# Designing a minibinder against a Ramlibacter HPt domain

This site poses a problem of mixed chemistry: its helices display greasy aromatic rings alongside acidic and basic side chains. A binder must cover the former without stranding or repelling the latter. The target is an HPt domain-containing protein from Ramlibacter, possibly just one domain of it.

Target sequence: MSDAADFQKALQQFRDDYARQVPERLAEARAFLRQCLAAPQDEEPLRGLHGIVHKIAGSAGTFGLKDLSVAARTLEERLDAMLLQPARTRDDFAPLQDELAGLDRLL

Starting binder, 70 residues: MSKEEQKEILKLIKQIMKLQDQIDDYYDRIYRERGDGGDEEVIERLKKELRELDKKLDKYERELKRLLNQ

Modelled complex:
């Protein structure tokens, strides 16, 4: 098998491995969002949620998941704005449930 | 693409996968600590270490993107 074919196979395996890990990251994100809904003033779960979404936004495009990367970037920008707010309520977080579910569908 | 560039890319991919595993372990450790009525000092230390790993991962992923797009 040629070196070029071996290289492309390795890249594809790497992308496949990444795609398999994303559902676990999104499950963790849903857990953080659930904590945000239960205690909207607690910044810690919001920072956890932001961290996961930031990582997906930065990495998904590199690994061939362009639509996921774009959607994660949009969600990350909302979370950045929420972290700058002086106070947060449950109503601030409720729309994120659908946005986060939308990321799952882009796998 | 040259063989040297391919070798560089594969080495970088291996490093990225190692960092991803380390980051997953930190998320698990933070979750477990919070779930057990966790020590805030331990949680903050783990978060600080996680942020450093995430910065390193971002750097490597930007370099991989550069190499793949050249």
């Amino acid at each position: 098998m040629s070196d070029a074919a071996d290289f492309q196979k390795a890249l594809q395996q790497f992308r496949d491995d990444y795609a398999r890990q994303v559902p676990e990251r999104l499950a963790e994100a849903r857990a953080f969002l659930r904590q945000c809904l239960a205690a909207p003033q607690d910044e810690e779960p919001l920072r956890g949620l932001h961290g996961i979404v930031h990582k997906i936004a930065g990495s998904a495009g590199t690994f061939g998941l362009k639509d996921l990367s774009v959607a994660a970037r949009t969600l990350e920008e909302r979370l950045d704005a929420m972290l700058l707010q002086p106070a947060r309520t449950r109503d601030d977080f409720a729309p994120l449930q659908d946005e986060l579910a939308g990321l799952d569908r882009l796998l | 693409m040259s063989k040297e560039e391919q070798k560089e890319i594969l080495k970088l991919i291996k490093q990225i996968m190692k960092l991803q595993d380390q980051i997953d372990d930190y998320y698990d450790r933070i979750y477990r600590e919070r779930g057990d009525g966790g020590d805030e000092e331990v949680i903050e230390r783990l978060k600080k270490e996680l942020r450093e790993l995430d910065k390193k991962l971002d750097k490597y992923e930007r370099e991989l993107k550069r190499l793949l797009n050249q």

Nothing here is measured in a lab: structures and outcomes alike are computed predictions. Each design makes substitutions in the current lead, initially the starting binder, and is compared with it. Residues belong to the binder unless marked as the target's.

## Aspartate 24 to serine, tyrosine 31 to leucine, arginine 34 to histidine

This design is far more likely to bind, by the model, and becomes the current lead. The starting binder has no reliable placement. Now Ser24 hydrogen-bonds to target Arg25 and Glu28, Leu31 rests against target Glu28, Ala31 and Phe32, and His34 hydrogen-bonds to target Asp42. Removing an acid near target Glu28 may help, but the three substitutions share the credit.

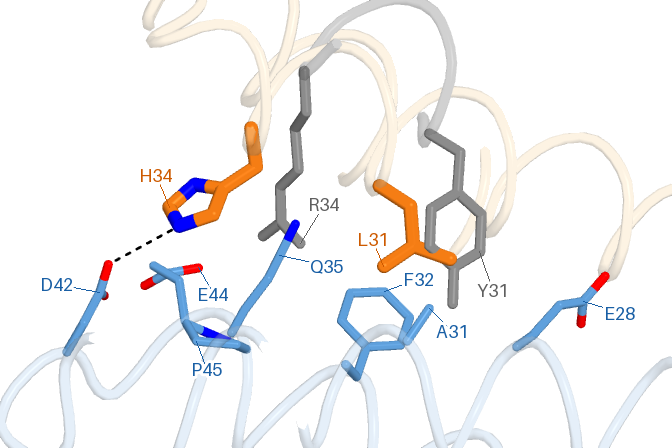
Tyrosine 31 to leucine and arginine 34 to histidine near target Phe32 and Asp42, with old side chains gray, new ones orange and target residues blue. Dashes in these pictures mark polar contacts in a single prediction; a bond that most other predictions lack is treated as absent in the text.

## Methionine 17 to phenylalanine, lysine 47 to arginine

Predicted affinity rises, and both substitutions are kept. Phe17 retains methionine's contacts with target Asp17, Tyr18 and Phe63 and adds target Phe14, plausibly because a flat ring suits this aromatic cluster. Arg47 preserves the salt bridge to target Glu44 and adds packing, so either could contribute.

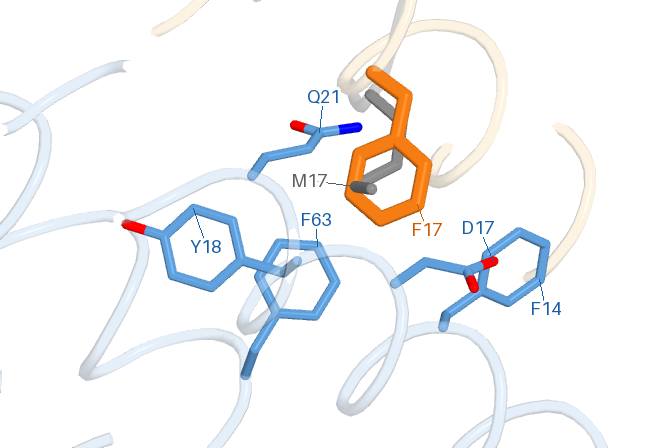
Methionine 17 to phenylalanine beside target Phe14, Tyr18 and Phe63.

## Phenylalanine 17 to isoleucine, isoleucine 30 to threonine

The pair is predicted to impair binding severely and is dropped. Phe17 touches the aromatic cluster and Ile30 touches target Phe32, but with both replaced the model cannot place the binder reliably. Losing hydrophobic surface at two separate patches may be too much.

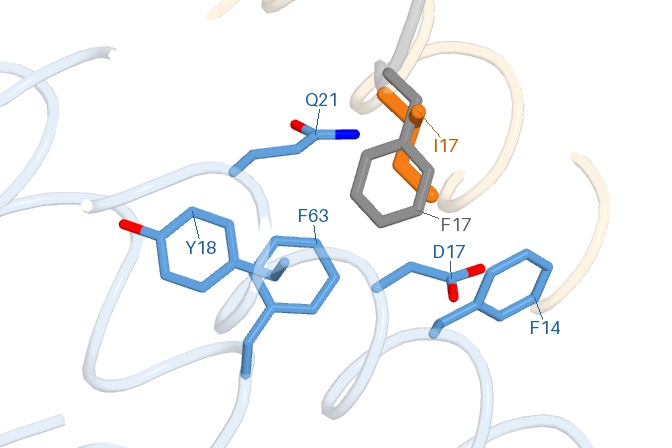
Phenylalanine 17 to isoleucine with target Phe14, Tyr18 and Phe63.

## Leucine 57 to phenylalanine

This design is predicted to bind more tightly and takes over as the current lead. Both side chains lie against target Lys55, and the ring may cover more of lysine's hydrocarbon stem. Lys65 also gains a hydrogen bond to the backbone of target Gly58, although Tyr27 loses some packing.

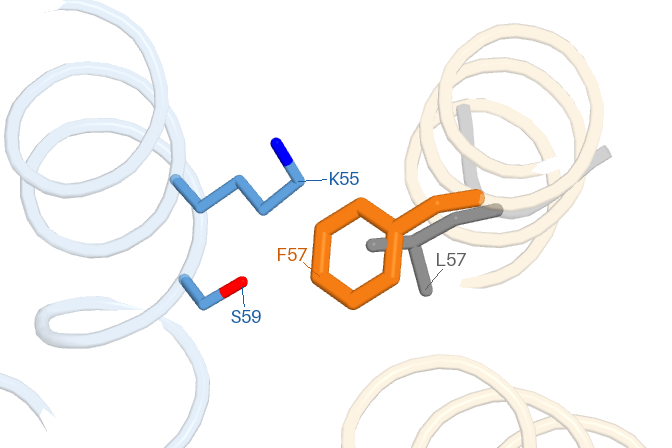
Leucine 57 to phenylalanine near target Lys55 and Ser59.

## Glutamine 6 to valine, serine 24 to histidine

Predicted affinity falls, so neither is kept. Val6 still touches target Phe7, and His24 retains serine's hydrogen bonds while pressing against target Arg25 and Glu28. Leu10 loses target Phe14 and Gln20 loses target Arg25, suggesting that the bulkier histidine may nudge the helix.

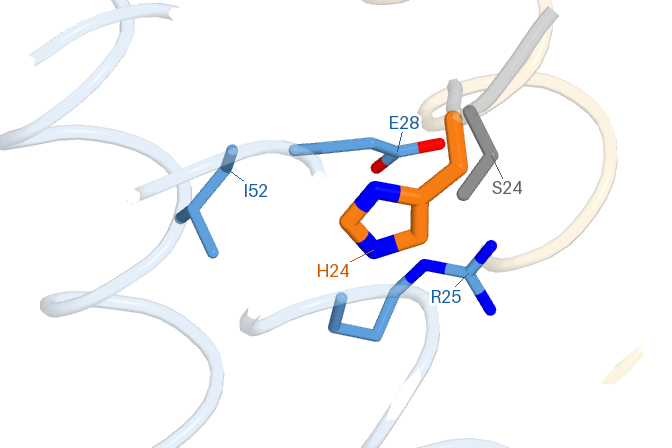
Serine 24 to histidine beside target Arg25 and Glu28.

## Leucine 10 to phenylalanine, glutamate 61 to tyrosine

By the model, this design is less likely to bind, and it is set aside. Phe10 reaches only leucine's existing partners. Tyr61 trades a hydrogen bond to target Ser59 for bonds to target Gly58 and Thr62, while Lys65 loses its own to that glycine. The added bulk may simply displace useful contacts.

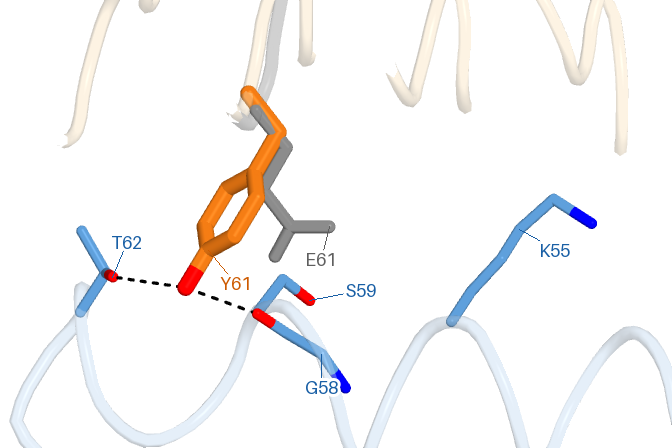
Glutamate 61 to tyrosine near target Gly58, Ser59 and Thr62.

## Leucine 10 to lysine, isoleucine 13 to valine, glutamate 61 to histidine

Predicted binding is about unchanged, and the current lead stays. Lys10 loses target Ala10 but still touches target Phe7 and Phe14, presumably through its stem. Val13 keeps isoleucine's partners, and His61 hydrogen-bonds to target Thr62 instead of Ser59.

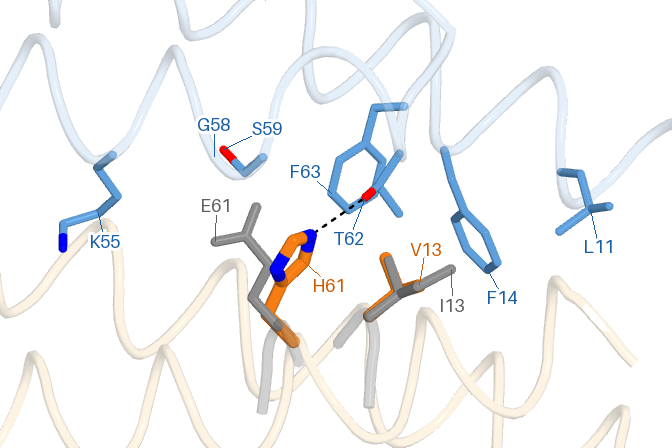
Glutamate 61 to histidine and isoleucine 13 to valine with target Phe14, Ser59, Thr62 and Phe63.

## Aspartate 28 to phenylalanine

The substitution is predicted to impair binding and is discarded. It removes a like-charge pairing with target Glu28 and puts a ring against target Phe32. However, hydrogen bonds from Ser24 to target Arg25 and from Tyr27 to target Lys55 disappear, which may outweigh those gains.

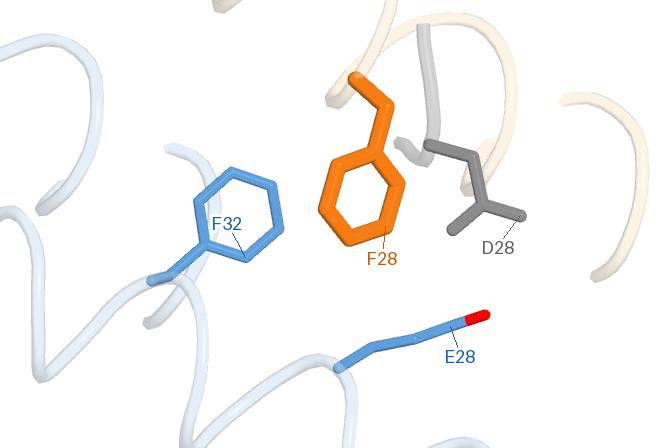
Aspartate 28 to phenylalanine beside target Glu28 and Phe32.

## Tyrosine 27 to glutamate, leucine 31 to aspartate, lysine 65 to arginine

Predicted affinity falls sharply, leaving the current lead in place. Glu27 forms a salt bridge with target Lys55, but abandons tyrosine's packing against target Phe32 and Ile52 and sits near target Glu28. Asp31 only grazes the patch that leucine covers, and Arg65 loses the bond to target Gly58. Acids probably make poor cover for this greasy surface.

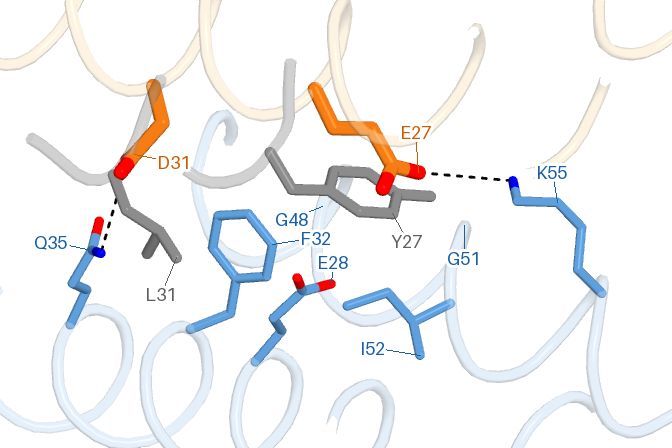
Tyrosine 27 to glutamate and leucine 31 to aspartate near target Glu28, Phe32 and Lys55.

## Isoleucine 13 to valine, isoleucine 30 to leucine

The model sees little change in binding, and neither is adopted. Both conservative replacements keep their aromatic partners: target Phe14 and Phe63 for Val13, and target Phe32 for Leu30. His34 loses several contacts at little apparent cost.

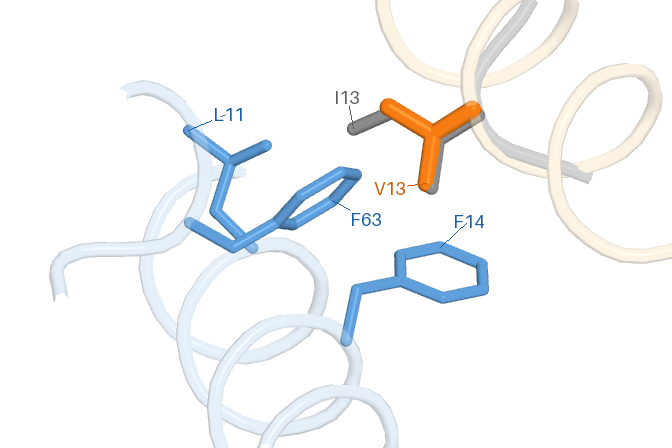
Isoleucine 13 to valine with target Leu11, Phe14 and Phe63.

## Glutamine 20 to aspartate, glutamate 61 to asparagine

This design is predicted to bind more tightly and becomes the current lead. Where glutamine merely leans against target Arg25, Asp20 forms salt bridges with both target Arg25 and Lys55. Asp21 now pairs with that arginine too, and Asn61 preserves the hydrogen bond to target Ser59. Charge complementarity is a likely explanation, though neither substitution is tested alone.

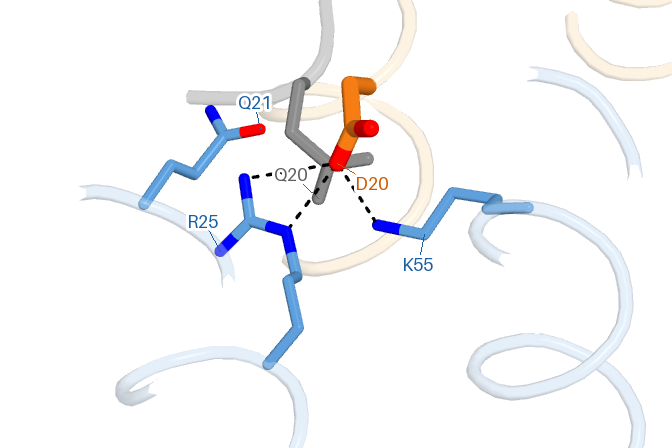
Glutamine 20 to aspartate near target Gln21, Arg25 and Lys55.

## Phenylalanine 57 to leucine, leucine 68 to lysine

Weaker binding is predicted, so both are dropped. Leu57 still touches target Lys55, but Asp20 and Ser24 each lose a hydrogen bond to it. Position 68 only brushes target Thr62 either way. The smaller side chain at 57 may support that network less well, though Lys68 could also matter.

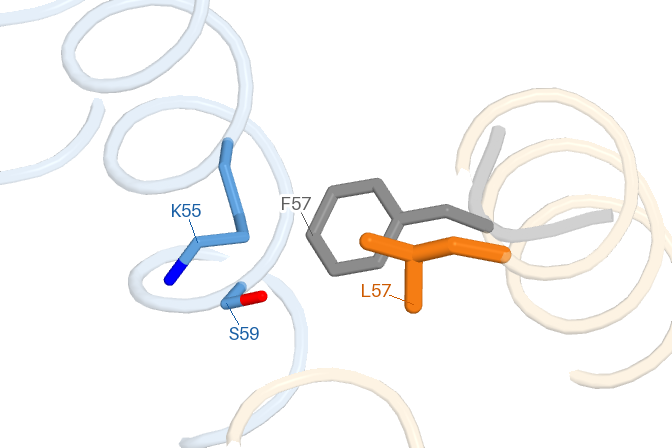
Phenylalanine 57 to leucine near target Lys55 and Ser59.

## Phenylalanine 17 to methionine, serine 24 to aspartate

The model makes this design far less likely to bind, and it is rejected. Met17 loses the ring's contacts with target Tyr18 and Gln21. Asp24 gains salt bridges to target Arg25 and Lys55, but it and Asp28 both sit close to target Glu28, so repulsion may outweigh the new pairings.

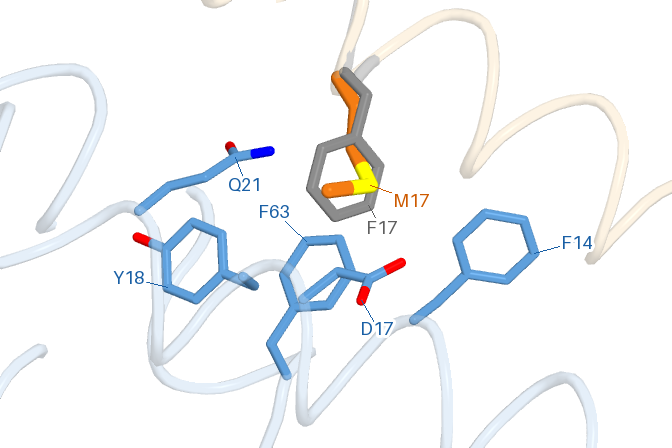
Phenylalanine 17 to methionine with target Phe14, Tyr18, Gln21 and Phe63.

## Tyrosine 27 to isoleucine, phenylalanine 57 to leucine

Predicted affinity holds roughly steady, and the current lead remains. Ile27 keeps tyrosine's contacts with target Phe32, Gly48 and Gly51, exchanging target Arg47 for Ile52, so hydrophobic cover seems sufficient here. Leu57 still meets target Lys55; the benefit of a ring at 57 apparently depends on its surroundings.

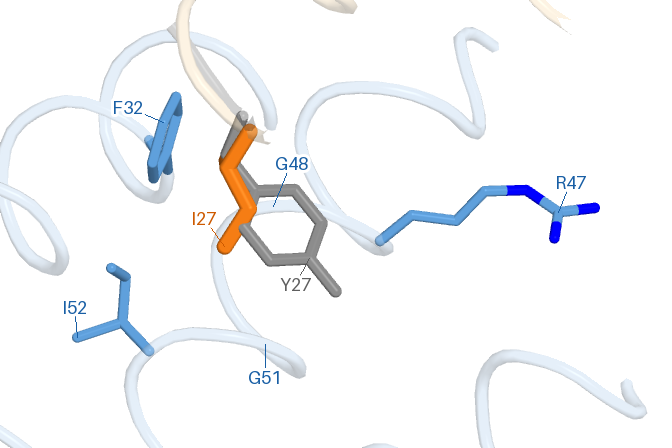
Tyrosine 27 to isoleucine beside target Phe32, Gly48, Gly51 and Ile52.

## Glutamine 6 to leucine, isoleucine 23 to valine

This pair is predicted to weaken binding greatly and is not kept. Leu6 retains target Phe7 and adds target Asp3, while Val23 still touches target Lys55. Lys3 loses its salt bridge to target Asp3, and Met1 loses target Phe7, but these shifts hardly explain so large a drop.

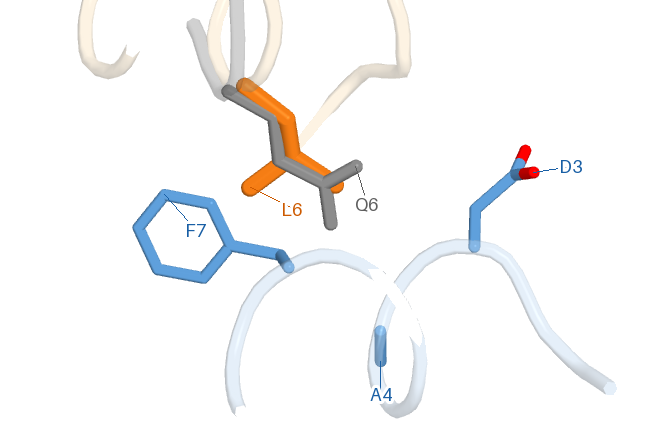
Glutamine 6 to leucine near target Asp3, Ala4 and Phe7.

## Isoleucine 13 to phenylalanine, leucine 31 to valine

Predicted affinity falls, and the design is set aside. Phe13 adds target Leu11 and Thr62 to isoleucine's partners. The shorter Val31 keeps target Phe32 but loses target Glu44 and Pro45, and Ile30 and His34 shed contacts too. Extra packing at one end may not repay loosening at the other.

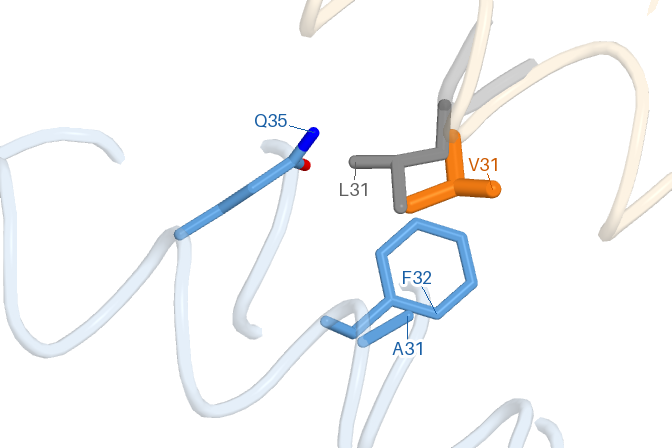
Leucine 31 to valine near target Ala31, Phe32 and Gln35, with the old binder laid onto the new pose.

## Isoleucine 13 to methionine, phenylalanine 17 to alanine

Predicted binding barely changes, so the current lead stands. Ala17 keeps none of the ring's contacts consistently, but Met13 adds target Leu11 while holding target Phe14 and Phe63, and Ile16 reaches that same Phe63. These neighbours may compensate, and Phe17 is evidently not indispensable.

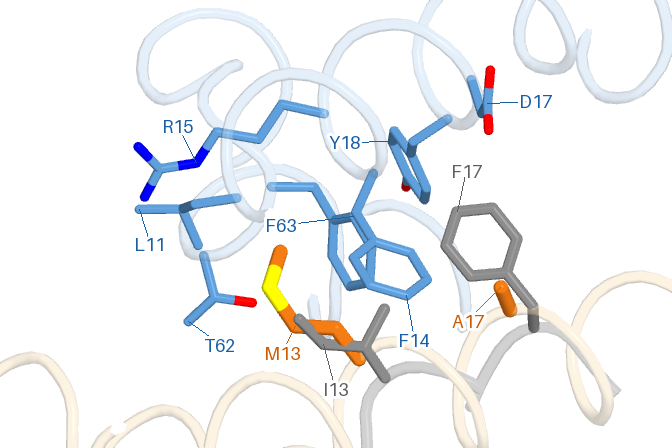
Isoleucine 13 to methionine and phenylalanine 17 to alanine with target Leu11, Phe14, Tyr18 and Phe63.

## The final design

The best design carries Phe17, Asp20, Ser24, Leu31, His34, Arg47, Phe57 and Asn61. By the model, it is far more likely to bind than the starting binder, and its interface is predicted with confidence.

Final sequence: MSKEEQKEILKLIKQIFKLDDQISDYYDRILREHGDGGDEEVIERLRKELRELDKKFDKYNRELKRLLNQ

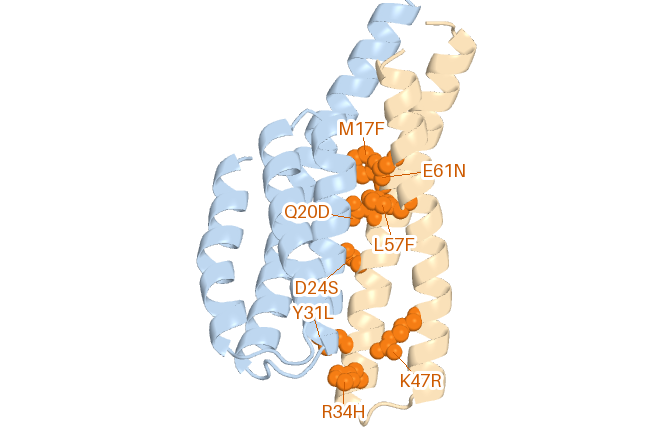
The final complex, with the target pale blue, the binder pale orange and side chains that differ from the start as orange spheres.

## What this target wants from a binder

The predictions favor a first helix that covers two hydrophobic patches and matches the charges between them. Positions 10, 13 and 17 cover the aromatic surface around target Phe14 and Phe63, with some freedom in which side chain supplies the bulk. Around target Phe32, the preference is for tyrosine or isoleucine at 27 and leucine at 31.

Between the patches, the model favors aspartate at 20 facing target Arg25 and Lys55, and a small, neutral hydrogen-bonding serine at 24. The second helix supports this with phenylalanine at 57 against target Lys55 and a polar residue at 61 near target Ser59.

The predictions argue against acids at 24, 27 and 31, a phenylalanine at 28, and reducing hydrophobic cover at both patches together. Both designs with a hydrophobic residue at 6 also fare worse. Most of these preferences come from combined substitutions, so the overall pattern is firmer than any single assignment.